Tuning an antibody against a putative pre-16S rRNA nuclease

The starting design was an antibody Fv modelled against a putative pre-16S rRNA nuclease from Actinomycetes, lying across a patch of strands, loops and helix. All structures and binding effects described here were computed, and none were measured.

Target sequence: MILNNILSIDFGERYLGIAVRTEKTSIPIPINVVDSKNDEPISVVKKYVNEYQIQLIVIGYPIGLNNSKNRMTNLVDQFINELDTLNLEVHKIDERLSSKLFNNNKSDRIDDLSALEILESYLSQNE

Starting design: VH: QVQLVQSGAEVKKPGASVKVSCKAFGYTFTSLYIHWVRQAPGQGLEWVGWINPDTGNTNYAQKFQGRVTMTRDTSISTAYMELSRLRSDDTAVYYCARRSDDSMAFAIWGQGTMVTVSS VL: DIQMTQSPSSVSASVGDRVTIACRASESIFSFLNWYQQRPGKAPQLLIYAASNLDSGVPSRFSGSGSGTDFTLTINSLQPEDFATYYCQQYLSGTFTFGGGTKLEIK

Residues are numbered sequentially along each chain. In heavy CDR2, Asn52, Thr55 and Asn57 hydrogen-bonded to Asp84 on a target helix, while Trp50 and Asn59 rested against target Asn87. Salt bridges joined heavy Asp54 to target Lys92 and heavy Arg99 to target Glu89. The light chain met the target's N-terminal stretch and nearby loops, mostly through aromatic side chains. Each variant was compared with the baseline, meaning the best design up to that point.

Light Tyr91→Ser, in CDR3, was predicted to strengthen binding and became the baseline. Serine kept the backbone hydrogen bond to target Gln55 but gave up tyrosine's bond to the backbone of target Leu3. Meanwhile, heavy Asp102 engaged target Leu3 and Asn4, and heavy Arg99 bonded to target Tyr122. Removing the ring may have let heavy CDR3 settle closer.

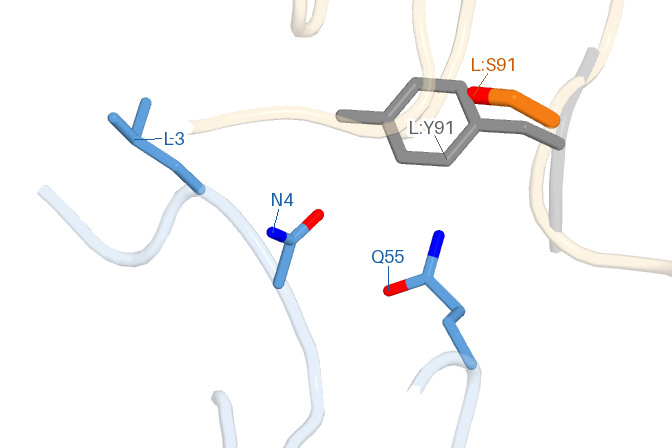
Light Tyr91→Ser, with the old side chain in gray, the new one in orange, and target Leu3, Asn4 and Gln55 in blue. Here and below, any dashes link polar atoms that lie close in one sampled model; the text goes by what most predictions agree on, which may be fewer bonds.

Heavy Thr55→Arg, in CDR2, was predicted to boost binding greatly and was carried forward. Threonine had offered a hydrogen bond to target Asp84. Arginine made that a salt bridge, lay against target Ile80 and bonded to the backbone of target Val90. Its reach and charge apparently outweighed both the nearby positive charge of target Lys92 and the loss of heavy Asn57's hydrogen bonds.

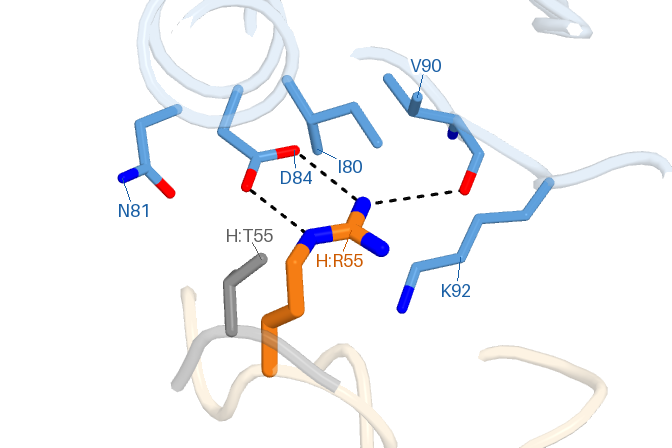
Heavy Thr55→Arg with target Ile80, Asn81, Asp84, Val90 and Lys92.

With the reversion light Ser91→Tyr, predicted binding was essentially unchanged, so serine stayed. Tyrosine recovered its bond to the target Leu3 backbone, while heavy Asp102 lost that leucine and heavy Arg99 lost target Tyr122. Serine's earlier advantage therefore seemed to depend on the rest of the interface.

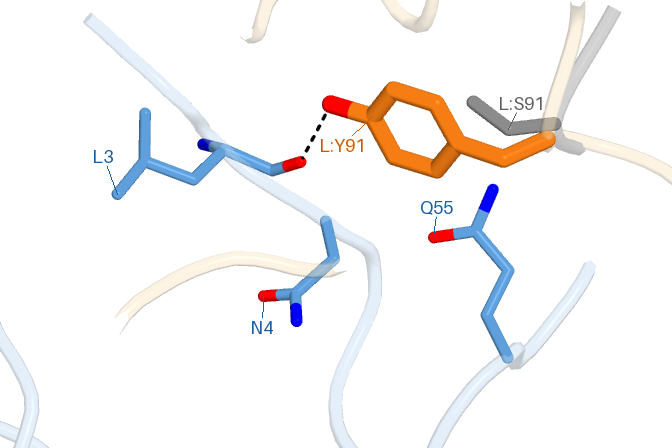
Light Ser91→Tyr with target Leu3, Asn4 and Gln55.

Heavy Ser103→Asp, in CDR3, was predicted to weaken binding sharply. Serine had only grazed target Leu3 and Asn4, and aspartate grazed just the latter. Heavy Arg99 lost its bond to target Tyr122, but the previous variant had tolerated that. The contacts did not explain so large a drop, though partly burying a charge without a partner could be costly.

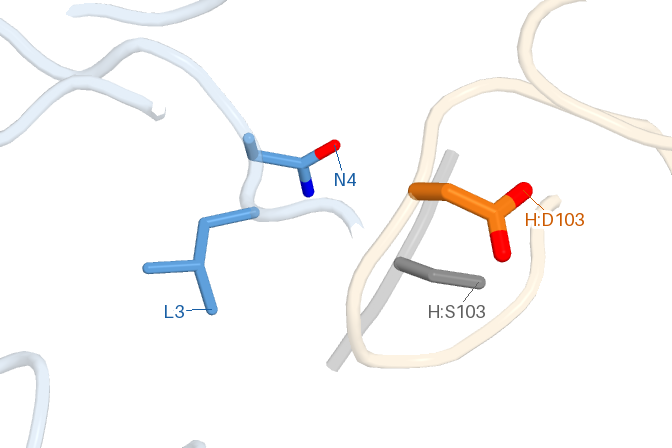
Heavy Ser103→Asp with target Leu3 and Asn4.

Heavy Asn57→Ser, in CDR2, was computed to be unfavorable. Asparagine had sat against target Asp84, which the shorter serine scarcely reached. Even without its original hydrogen bonds, asparagine probably filled useful space beside the helix.

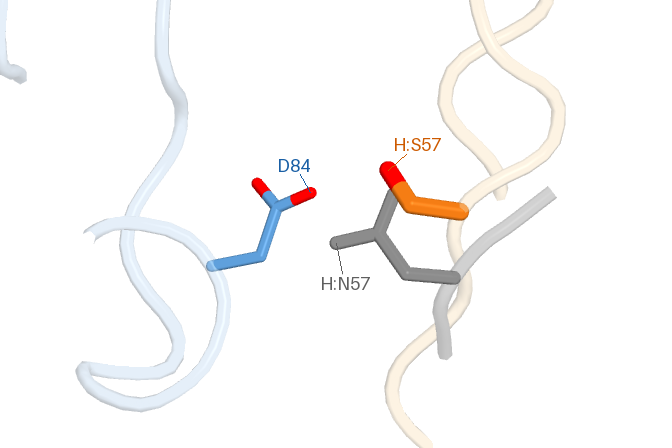
Heavy Asn57→Ser with target Asp84.

Light Phe30→Gly, in CDR1, improved predicted binding and joined the baseline. The ring's contact with target Gln53 disappeared, and glycine only brushed target Glu23, but neighboring light Ser31 gained a backbone hydrogen bond to that glutamate. A smaller, more flexible residue may have let the loop reach this polar partner.

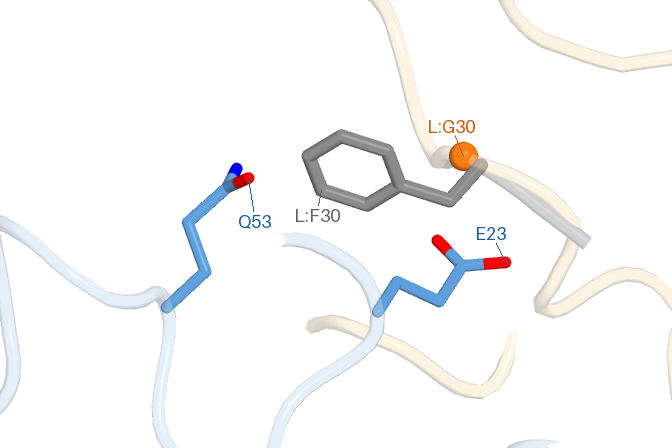
Light Phe30→Gly with target Glu23 and Gln53.

Heavy Asp102→Val, in CDR3, left predicted binding about the same and was not kept. Valine preserved both the contact with target Leu3 and the backbone hydrogen bond to target Asn4, neither of which calls for a charged side chain.

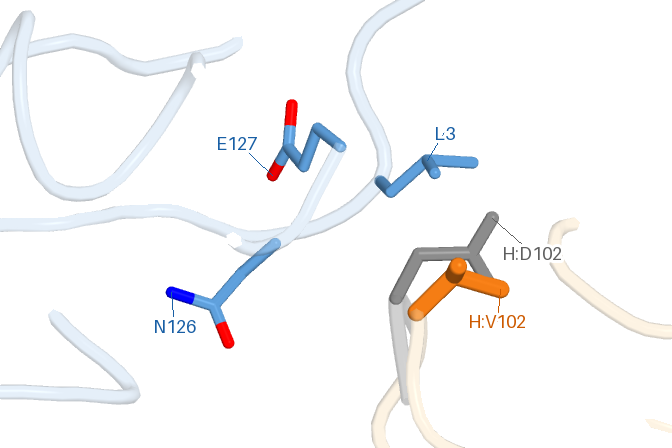
Heavy Asp102→Val with target Leu3, Asn126 and Glu127.

Next door, heavy Asp101→Gly was computed to be neutral, and the baseline stood. Both residues made only glancing contact with target Asn126, so there was apparently little to lose by removing the side chain.

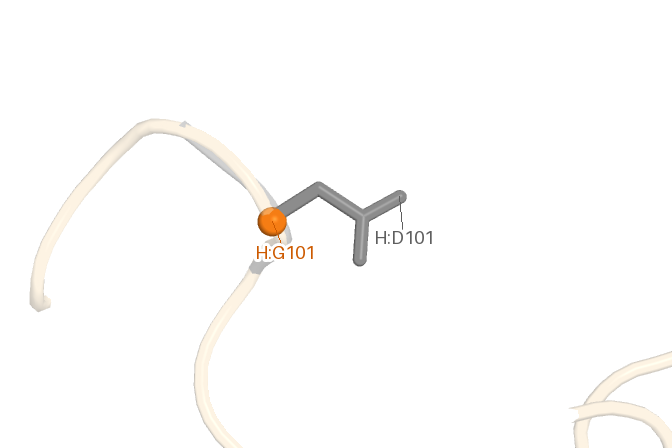
Heavy Asp101→Gly, with no target residue near enough to be drawn.

Heavy Asp101→Leu also left predicted binding effectively unchanged and was set aside. Leucine engaged target Asn126 no more than aspartate had. With acidic, tiny and hydrophobic residues all faring alike, this position seemed peripheral.

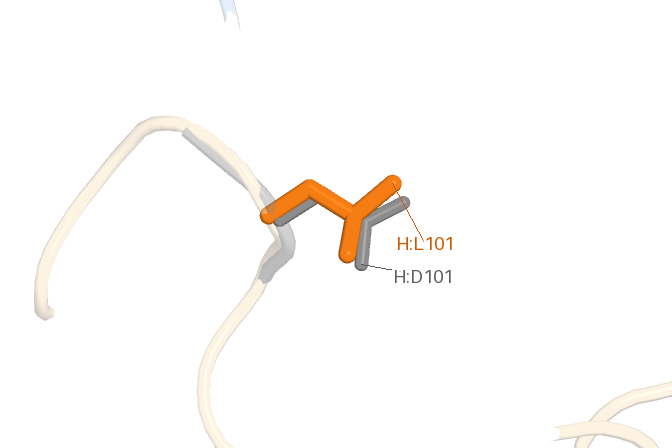
Heavy Asp101→Leu, with no target residue within drawing range.

Heavy Met104→Asn, in CDR3, was predicted to destabilize the complex severely. Methionine had nestled against target Asn4 and Gln55. The variant could not be placed reliably on the target, so its contacts were unknown. A long, flexible, nonpolar side chain may fill this space in a way that a short amide cannot, despite the polar neighbors.

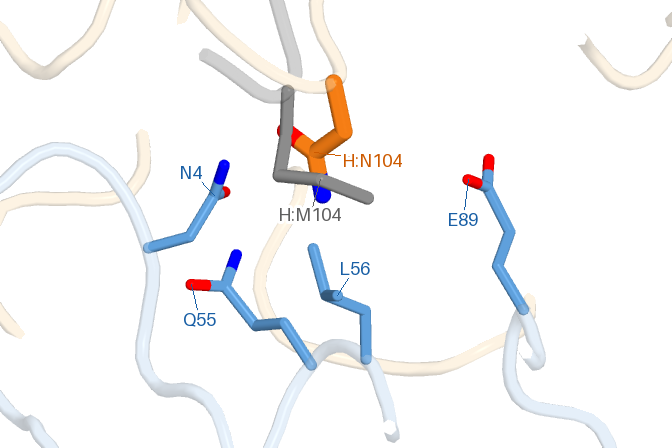
Heavy Met104→Asn with target Asn4, Gln55, Leu56 and Glu89.

Heavy Asp102→His made no appreciable difference to predicted binding, so aspartate remained. Like valine, histidine lay against target Leu3 and kept the backbone bond to target Asn4. This suggested that main-chain placement mattered more here than side-chain identity.

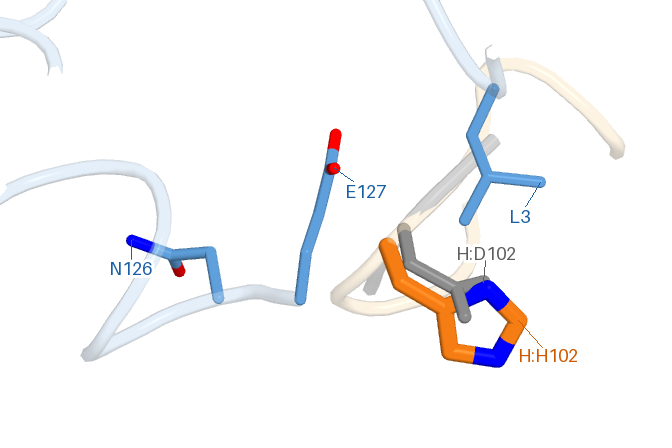
Heavy Asp102→His with target Leu3, Asn126 and Glu127.

Heavy Arg99→Thr, in CDR3, was predicted to diminish binding greatly. Arginine had pressed against target Glu89 and paired with its charge, whereas the short, neutral threonine found no lasting partner. The antibody shifted, and the salt bridge from heavy Asp54 to target Lys92 vanished too. The arginine likely helped hold the whole heavy chain in register.

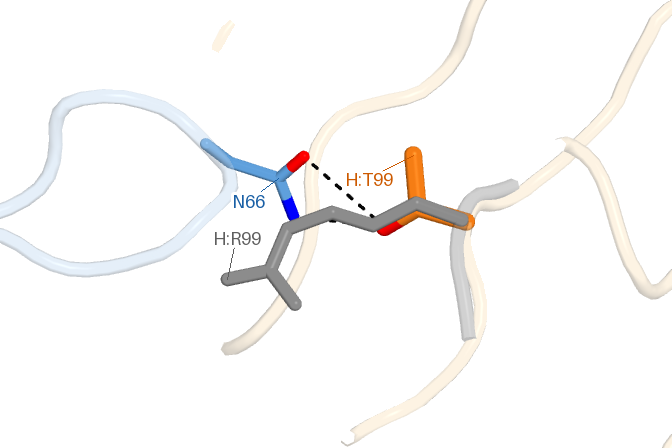
Heavy Arg99→Thr with target Asn66, the old antibody overlaid on the new pose.

With heavy Arg55→Ile, predicted binding was reduced. Isoleucine lay against target Ile80 and Asn81, but the salt bridge to target Asp84 and the bond to the target Val90 backbone were gone. Removing the positive charge beside target Lys92 did not compensate, nor did new contacts from heavy Tyr33, including a hydrogen bond to target Asp84. Since threonine and isoleucine both trailed arginine, length and charge probably mattered more here than nonpolar contact alone.

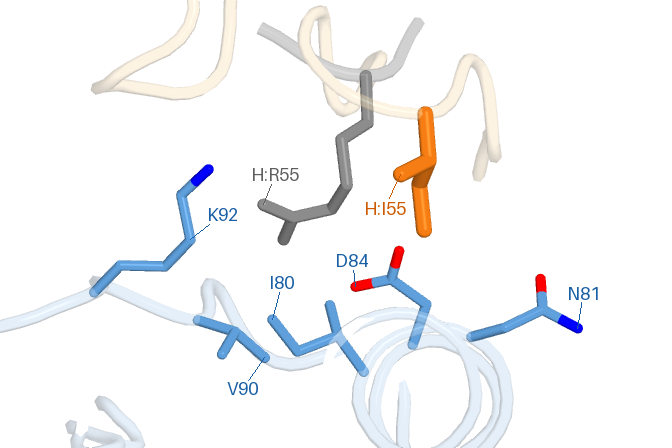
Heavy Arg55→Ile with target Ile80, Asn81, Asp84, Val90 and Lys92.

Heavy Trp50→Asn, in CDR2, was computed to be highly unfavorable. The broad indole ring had supported target Asn87, but asparagine made no consistent contact. Again the antibody moved, parting heavy Asn59 from target Asn87 and heavy Asp54 from target Lys92. Tryptophan may have provided a shelf that positioned this target loop.

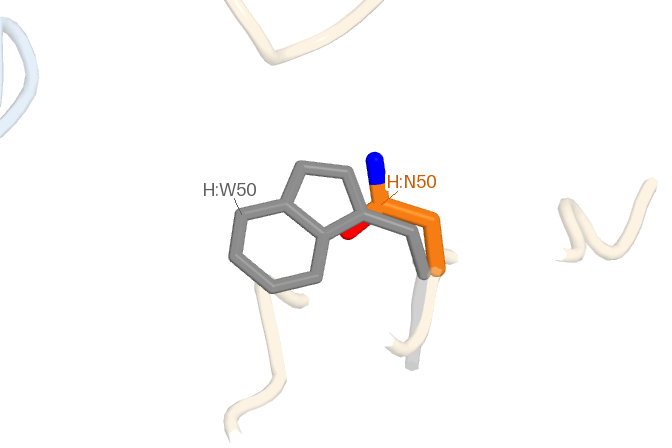
Heavy Trp50→Asn, with the old antibody overlaid on the new pose and no target residue near enough to be drawn.

Light Tyr49→Glu, a framework mutation, left predicted binding about where it was and was not adopted. Tyrosine had rested against target Leu3, which glutamate only skimmed. That contact seemed dispensable, perhaps because light Phe32 and heavy Asp102 still covered the leucine.

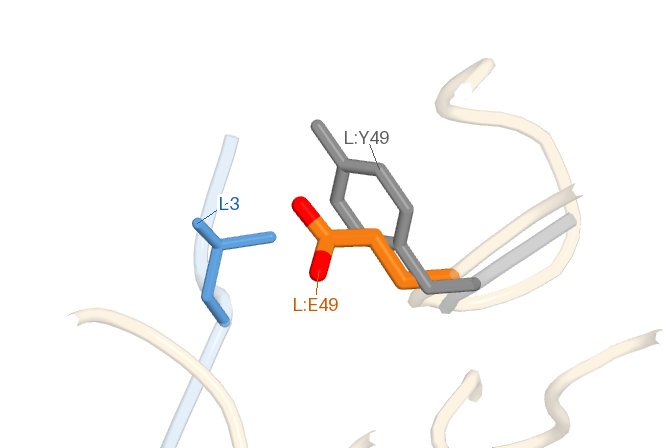
Light Tyr49→Glu with target Leu3.

Light Phe32→Leu, in CDR1, was predicted to weaken binding. Phenylalanine had spanned target Leu3, Asn4, Asn5, Glu23 and Gln55, and leucine retained only the glutamine. Across the interface, heavy Arg55 also lost its bond to the target Val90 backbone. Both side chains are hydrophobic, so the breadth and flatness of the ring likely made the difference.

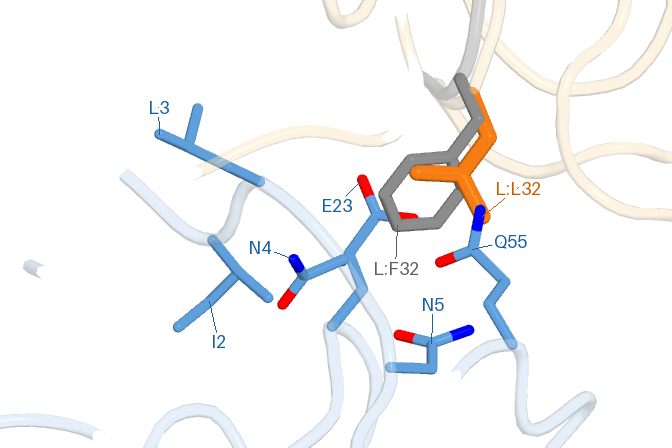
Light Phe32→Leu with target Ile2, Leu3, Asn4, Asn5, Glu23 and Gln55.

The best design overall carried light Tyr91→Ser + heavy Thr55→Arg + light Phe30→Gly. Its predicted binding was greatly improved over the starting design, and its interface was modelled with confidence.

Final design: VH: QVQLVQSGAEVKKPGASVKVSCKAFGYTFTSLYIHWVRQAPGQGLEWVGWINPDRGNTNYAQKFQGRVTMTRDTSISTAYMELSRLRSDDTAVYYCARRSDDSMAFAIWGQGTMVTVSS VL: DIQMTQSPSSVSASVGDRVTIACRASESIGSFLNWYQQRPGKAPQLLIYAASNLDSGVPSRFSGSGSGTDFTLTINSLQPEDFATYYCQQSLSGTFTFGGGTKLEIK

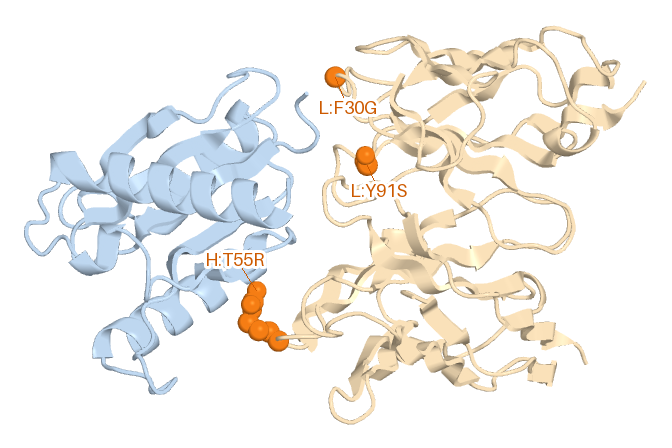
The final complex, with the target in pale blue, the antibody in pale orange and the side chains that differ from the start as orange spheres.

Against this target, the predictions favored long, positive side chains facing the acidic patch: heavy Arg55 for target Asp84 and heavy Arg99 for target Glu89. They also favored large nonpolar side chains, even against polar partners, with heavy Trp50 on target Asn87, heavy Met104 on target Asn4 and Gln55, and the ring of light Phe32 across the target's N-terminal stretch. Glycine was preferred to phenylalanine at light position 30, while serine's edge at light position 91 depended on context. Heavy positions 101 and 102 and light position 49 tolerated the mutations tried. The changes to avoid, by these predictions, were replacing either arginine with a shorter neutral residue, shrinking those large nonpolar side chains or heavy Asn57, and placing aspartate at heavy position 103.